The target is an Hpt domain-containing protein from Ignavibacteria.

Target sequence, possibly one domain of the protein: MRNNLNSAEFKYIRLDYLDELTGGDEEIMEEMLKLFLENTPVSLKNLGELCTQKNYEELKKAAHKFKPTLSYVGILELEGVVPEIEKLAGEADPEGKIPELLKELAFYCEKGVQEISSYFNKKQE

Starting nanobody, numbered sequentially rather than by an antibody scheme: DVQLVESGGGLVQPGGSLRLSCAASESISSSGMDAWYRQGPGEQRELVAVIISEDFAAYADSVKGRFTISRDNAKNMVYLLMSNLRPEDTAVYYCNRNGLNPWGQGTQVTVSS

Structure prediction before any mutation:
Amino acid sequence: MRNNLNSAEFKYIRLDYLDELTGGDEEIMEEMLKLFLENTPVSLKNLGELCTQKNYEELKKAAHKFKPTLSYVGILELEGVVPEIEKLAGEADPEGKIPELLKELAFYCEKGVQEISSYFNKKQE
Amino acid sequence: DVQLVESGGGLVQPGGSLRLSCAASESISSSGMDAWYRQGPGEQRELVAVIISEDFAAYADSVKGRFTISRDNAKNMVYLLMSNLRPEDTAVYYCNRNGLNPWGQGTQVTVSS
Repeated sequence: MRNNLNSAEFKYIRLDYLDELTGGDEEIMEEMLKLFLENTPVSLKNLGELCTQKNYEELKKAAHKFKPTLSYVGILELEGVVPEIEKLAGEADPEGKIPELLKELAFYCEKGVQEISSYFNKKQE
Repeated sequence: DVQLVESGGGLVQPGGSLRLSCAASESISSSGMDAWYRQGPGEQRELVAVIISEDFAAYADSVKGRFTISRDNAKNMVYLLMSNLRPEDTAVYYCNRNGLNPWGQGTQVTVSS
């Protein structure tokens, strides 16, 4: 990485894939990180509401749509989590496991949001 | 092996518009990321646009506000709508779908002054 993102200290966020995709273009990478910040809280809220409503058809679709956004920020602790939510929603969550997976998803996504927000706040200084 | 075929290029005057298309020989997962790159004369290939979903895309600063990436999963197609074209946009344009290799032949866009 050949930009200010190289100096960033991320604990949960991994930019390896984003760097490869963009060829290290800082402006595009930052735009994609801003998209993650803007849309992740909305997506998490929507997934939670659909789960509470037991609307598994729409929950499966929403989980499917969220996968690409999560994939480019590289949070290893979430590997497999959204695909599992999608799978269980397709089965109408017979053992009631989706609420626990959503808590795990929210926890690590919030860590990622905090790290990326901190990066942009420091850059403005 | 998935084959990518770019089309829709051509000669256009400054200020004009073109729509580029990217076809794939096989169905490609809609959960991946798709992108357009370009390579101008004597330049390295550079990312122009990337689409994560219908609602989320990112663009190089040089094309923001002029180019729009989109895709139609039912048709297995990715598009690049280019408007207000400039001579600097002259390049061979390549798509990349879901990180697949190899690259296609590309489609030439020439914006004549």

Every structure and binding effect described here is a computed prediction, and none has been measured.

The first round makes the swap F56R in the binder's CDR2, where the phenylalanine rests against target L35. The change is expected to hurt. The variant cannot be placed reliably on the target, so there are no new contacts to read. A plausible reason is that a long, charged arginine makes a poor partner for the nonpolar leucine. The starting design remains the baseline, the best design so far and the one on which the next swap is made.

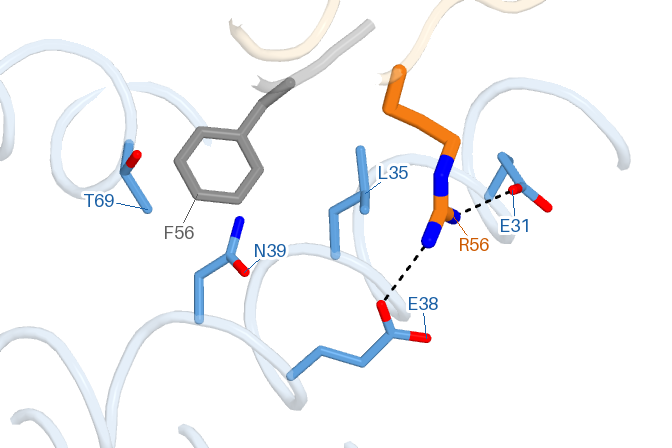
F56R, with the old side chain in gray, the new one in orange, and target residues E31, L35, E38, N39 and T69 in blue. In every panel, a dashed line is a polar contact in that particular model; some don't hold up in repeat predictions, and the text doesn't count them.

Next comes S30L in CDR1, replacing a serine that hydrogen-bonds to target H64. The predicted effect is neutral. Leucine cannot make that side-chain bond and finds no lasting partner, while elsewhere binder N98 gains a hydrogen bond to target Y17. Either the bond to H64 contributes little or the new one offsets its loss. A tie does not move the baseline, so S30 stays.

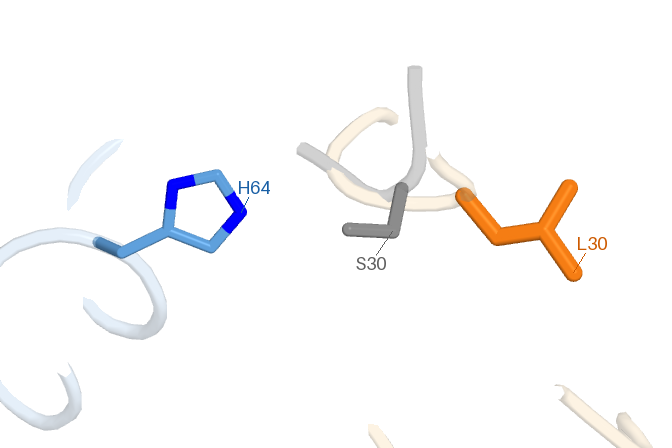
S30L beside target H64.

Round three, A57V, enlarges a CDR2 alanine that only grazes target L35. The swap is predicted to be tolerated, without benefit, and is not kept. Valine makes no consistent contact with the target, which suggests that its extra nonpolar surface has nothing to bury itself against.

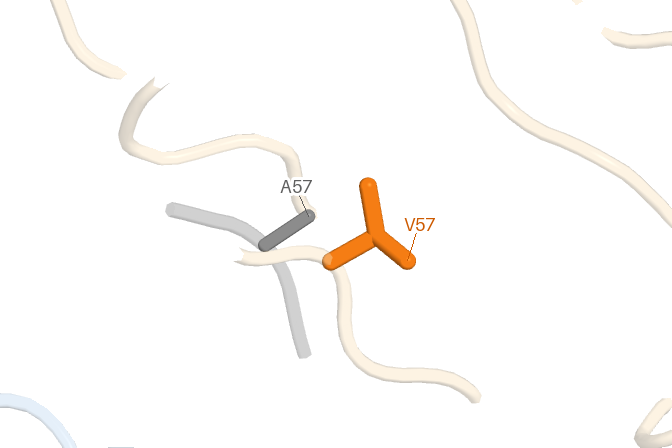
A57V, with no target residue near enough to draw.

In CDR1, S31R puts arginine in place of a serine that brushes target H64 and P68. The predicted effect is negative, and the serine stays. No dependable bound arrangement emerges, so any explanation is tentative. Arginine may be too large for this spot, and it would also bring a positive charge near target K67.

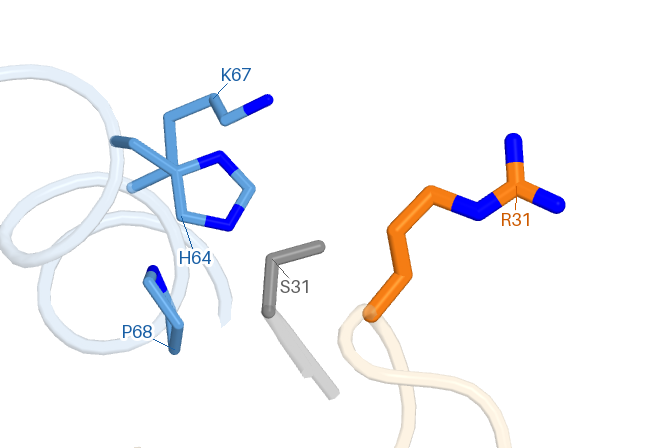
S31R with target H64, K67 and P68.

Round five tries V50Y at a CDR2 valine that sits against target M32. This is predicted to be severely damaging, and the baseline is unchanged. The model cannot settle on a position for the binder. Valine is compact and nonpolar, a natural match for methionine, and the much larger tyrosine probably cannot fit without pushing the two surfaces apart.

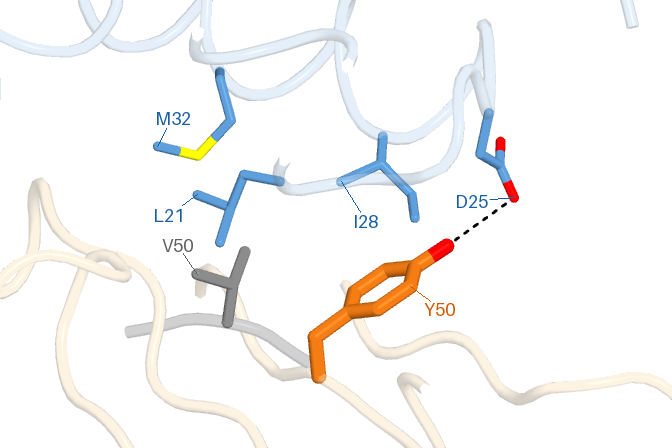
V50Y among target L21, D25, I28 and M32.

V50K gives a lysine to the same binder position, again replacing the valine that meets target M32. It is expected to hurt and is dropped. The binder now docks differently, with K50 lying against target E110 and forming a salt bridge to it. That salt bridge belongs to another arrangement and is no improvement to the original interface. The likely lesson is that the nonpolar surroundings of M32 do not readily accept a long, charged side chain.

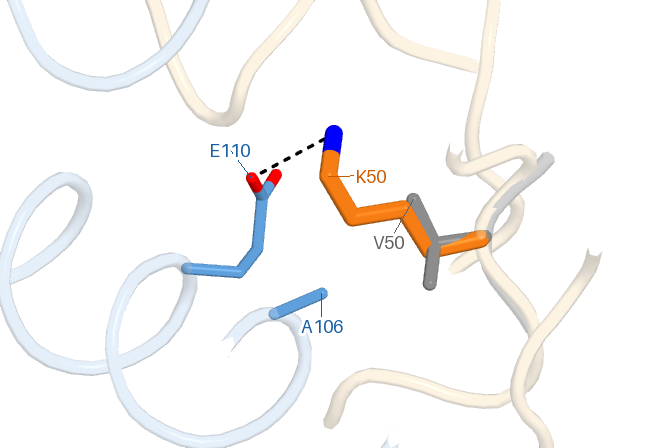
V50K with target A106 and E110, the old binder laid onto the new pose.

Round seven returns to binder A57, with its faint contact to target L35, and makes the swap A57L. Essentially no change is predicted, so alanine stays. The leucine just skims target E31 and L35, and binder N98 picks up a backbone hydrogen bond to target Y17. Taken with the valine result, this suggests that position 57 lies at the margin of the interface, where added bulk matters little.

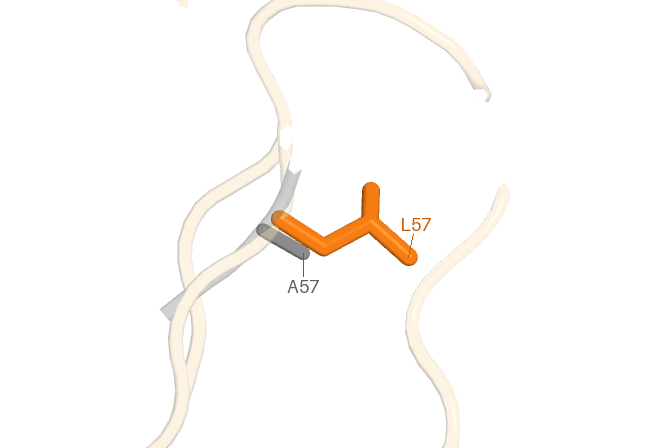
A57L, with no target residue within drawing range.

S53T adds a methyl group to a CDR2 serine that has no stable contact with the target. The swap is expected to help, and it enters the baseline. The threonine has no stable contact either, so the contacts do not explain the gain. Its branched side chain might steady the loop in a useful shape, but that is conjecture.

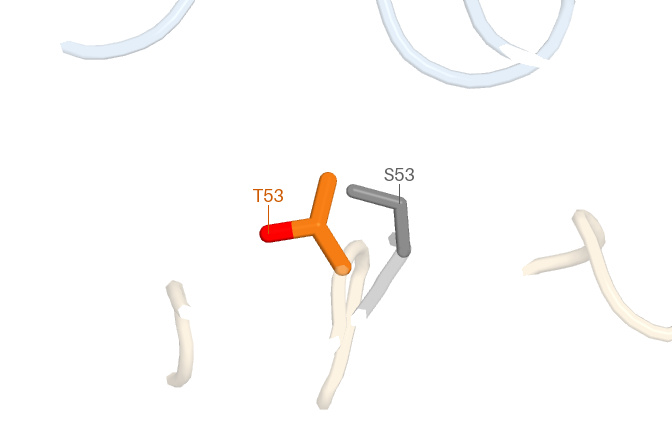
S53T, with no target residue close enough to appear.

Round nine makes M33L in CDR1. In the baseline that now carries T53, this methionine lies against target Y17 and Y72. The predicted effect is positive, and the baseline becomes M33L/S53T. Leucine keeps both tyrosines and adds target P68. Other binder residues also settle in: S31 meets target K67, I52 reaches target T69, and V50 recovers the contact with target M32 that it had at the start. Leucine is similar to methionine in size but branched and less flexible, so it may fill this site in a way that seats its neighbors better.

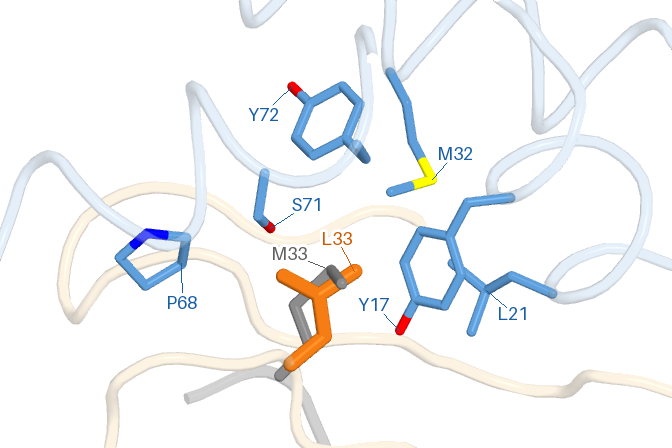
M33L among target Y17, L21, M32, P68, S71 and Y72.

L33T then exchanges that leucine, which touches target Y17, P68 and Y72, for a smaller and more polar residue. The predicted effect is strongly negative, and leucine is retained. Threonine hydrogen-bonds to Y17, and binder Y37 gains a contact with target L21, but the leucine's nonpolar contacts are gone. Binder V50, I52 and A58 also lose their contacts with target M32, T69 and E31, respectively. A hydrogen bond apparently cannot make up for leaving this site underfilled, and the cost seems to spread into CDR2.

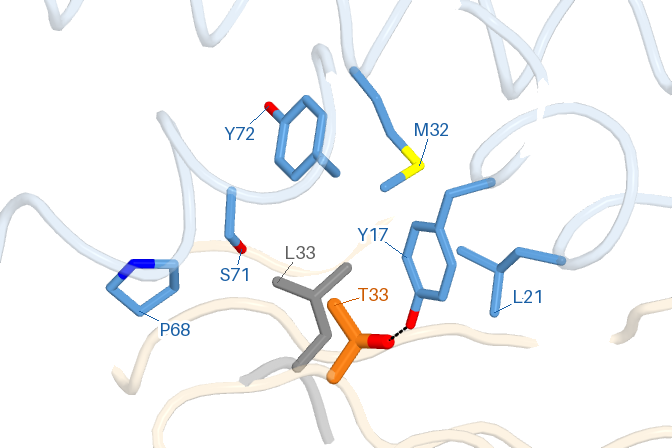
L33T with target Y17, L21, M32, P68, S71 and Y72.

Round eleven, A58P, alters a CDR2 alanine that lies against target E31. Proline is predicted to be tolerated, but offers no advantage and is not carried forward. It touches target I28 as well as E31, while binder I52 loses target T69. The gain and the loss may roughly cancel, a reminder to look beyond the swapped residue.

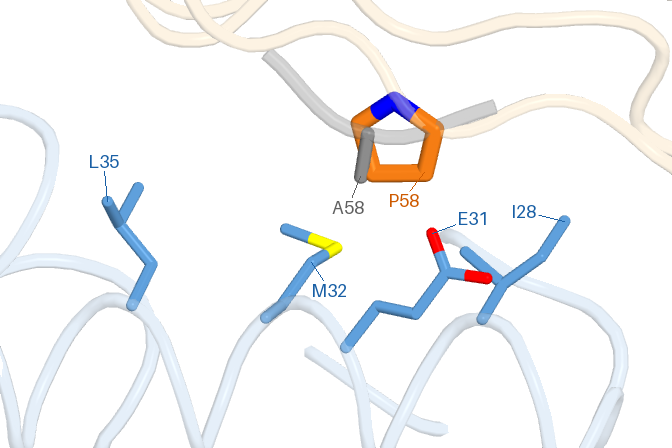
A58P near target I28, E31, M32 and L35.

S31G removes the side chain of the CDR1 serine that now leans on target K67. This is expected neither to help nor to hurt, and the baseline stands. Glycine has only glancing contact with target H64 and P68, and a backbone hydrogen bond appears between binder N98 and target Y17. The contact with K67 thus looks dispensable. Given the earlier arginine result, staying small may be what matters at position 31.

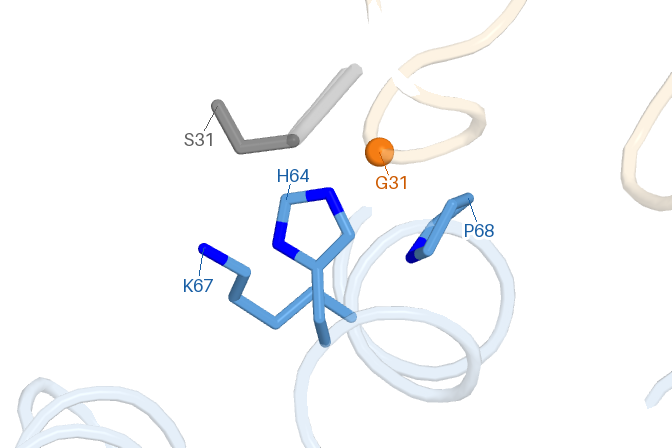
S31G alongside target H64, K67 and P68.

One position along, G32S adds a side chain to a binder glycine that lightly brushes target P68. The prediction is effectively unchanged, so glycine remains. Serine brushes P68 just as lightly and seems to add nothing useful. The backbone hydrogen bond from binder N98 to target Y17 shows up again. Having accompanied several neutral swaps, it appears insufficient by itself to improve the design.

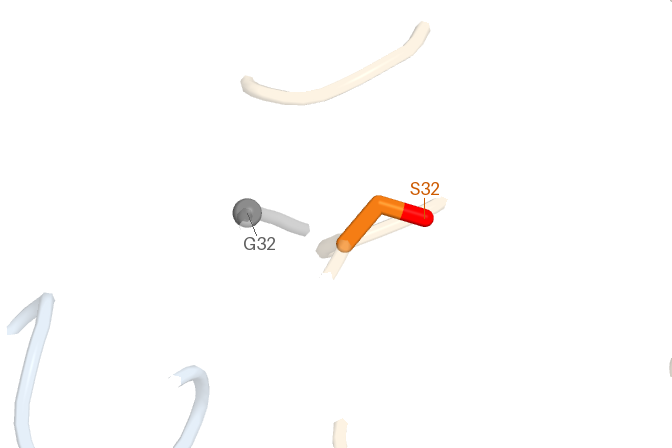
G32S, with no target residue near enough to show.

Round fourteen makes V50Y on the M33L/S53T baseline, where the binder's valine is in contact with target M32. The swap is expected to hurt badly and is discarded. Once more, no trustworthy placement of the binder is found. The same result in two backgrounds strengthens the inference that this site lacks room for a tyrosine ring.

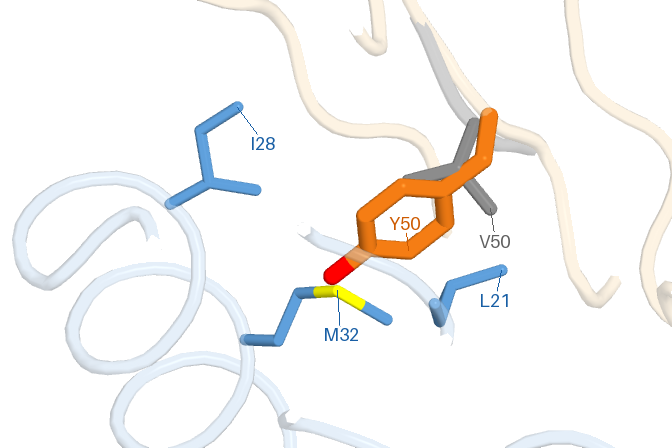
V50Y with target L21, I28 and M32, the variant laid onto the earlier design's pose.

L33R places arginine where the CDR1 leucine nestles against target Y17, P68 and Y72. It is predicted to be highly damaging, and L33 stays. The modelled complex is too uncertain to yield contacts. Although arginine can stack on aromatic rings, its length and charge are probably hard to bury here. Across methionine, leucine, threonine and arginine, the pattern points to a preference for a medium-sized nonpolar side chain.

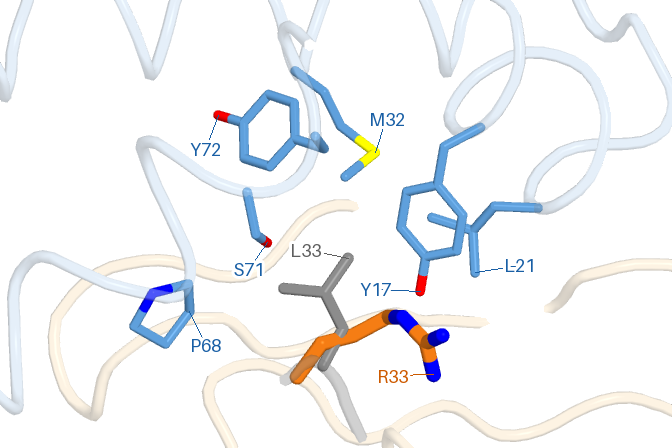
L33R with target Y17, L21, M32, P68, S71 and Y72, the variant laid onto the earlier design's pose.

Round sixteen, F56L, replaces the CDR2 phenylalanine, which in the current baseline touches target L35 and N39. The swap is predicted to be advantageous, making M33L/S53T/F56L the baseline. Leucine keeps the contact with N39 and gives up L35, so its contacts alone do not account for the improvement. A smaller side chain that is still nonpolar may let the loop sit more comfortably against the target's helix, which arginine would not offer.

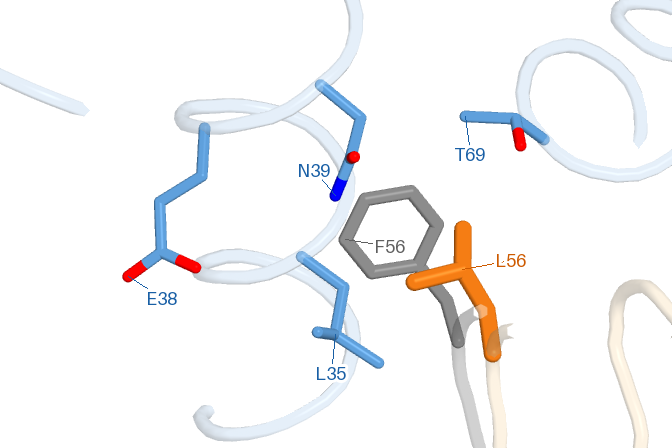
F56L near target L35, E38, N39 and T69.

I52L shifts the branch point of a CDR2 isoleucine that is tucked among target M32, P68, T69 and Y72. The predicted effect is negative, so isoleucine is kept. Leucine holds on to T69 and Y72 and reaches target L35, but loses M32 and P68. Because the two residues are alike in size and chemistry, shape is the probable cause: branching next to the backbone seems to suit this site better.

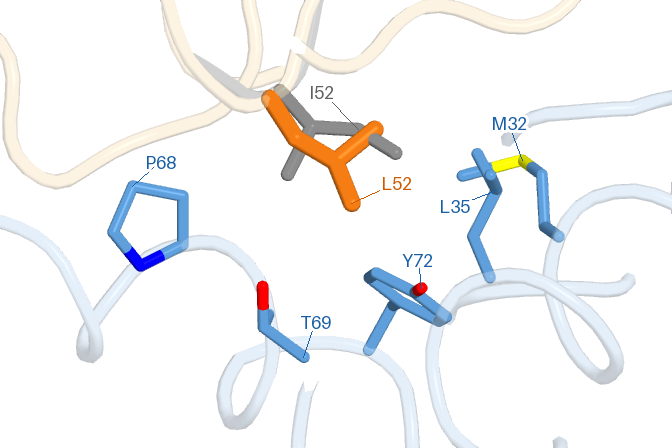
I52L among target M32, L35, P68, T69 and Y72.

The best design overall is M33L/S53T/F56L. It is predicted to be a large improvement on the starting nanobody, and its interface is modelled with confidence.

Final sequence: DVQLVESGGGLVQPGGSLRLSCAASESISSSGLDAWYRQGPGEQRELVAVIITEDLAAYADSVKGRFTISRDNAKNMVYLLMSNLRPEDTAVYYCNRNGLNPWGQGTQVTVSS

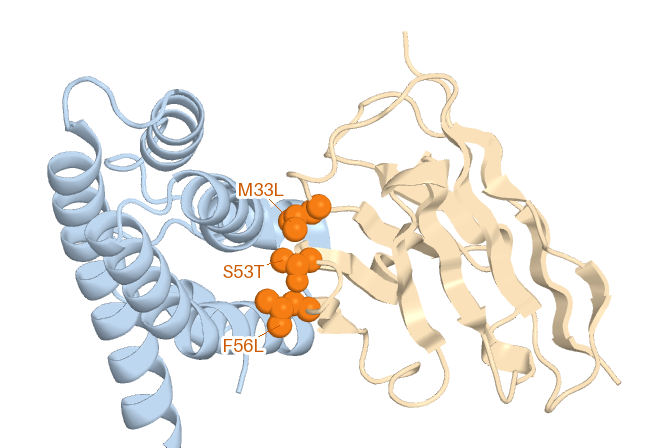
The whole final complex, with the target in pale blue, the binder in pale orange, and the side chains changed by M33L/S53T/F56L as orange spheres.

The predictions favor a binder that covers a largely nonpolar patch on the target's helices with closely fitting aliphatic side chains. Binder positions 33, 50 and 52 appear to carry the interface. Among the residues tried, they prefer leucine at 33, against target Y17 and Y72; valine at 50, against target M32; and isoleucine at 52, among target M32, P68, T69 and Y72. Nearby, leucine is favored over phenylalanine or arginine at 56, beside target N39. Threonine is favored over serine at 53 and touches target K65 in the final model, although that contact was absent when the swap was made.

Around this core, binder L47 lies against target L21, T22 and I28, and binder A58 against target I28 and E31. Binder Y37 hydrogen-bonds to the backbone of target L21, and binder S30 to target H64. Salt bridges join binder D55 to target K65 and binder K64 to target E31, while binder D61 remains near the like charge of target E27. Of these binder positions, only 30 and 58 were varied, both without effect, so the importance of the others is untested.

The predictions argue against arginine at binder positions 31, 33 and 56, lysine or tyrosine at 50, and a small polar residue such as threonine at 33. They are indifferent to the uncharged swaps tried at 30, 31, 32, 57 and 58. Above all, they favor the fitting size and shape of nonpolar side chain in the core, and do not reward trading it for a new hydrogen bond or salt bridge.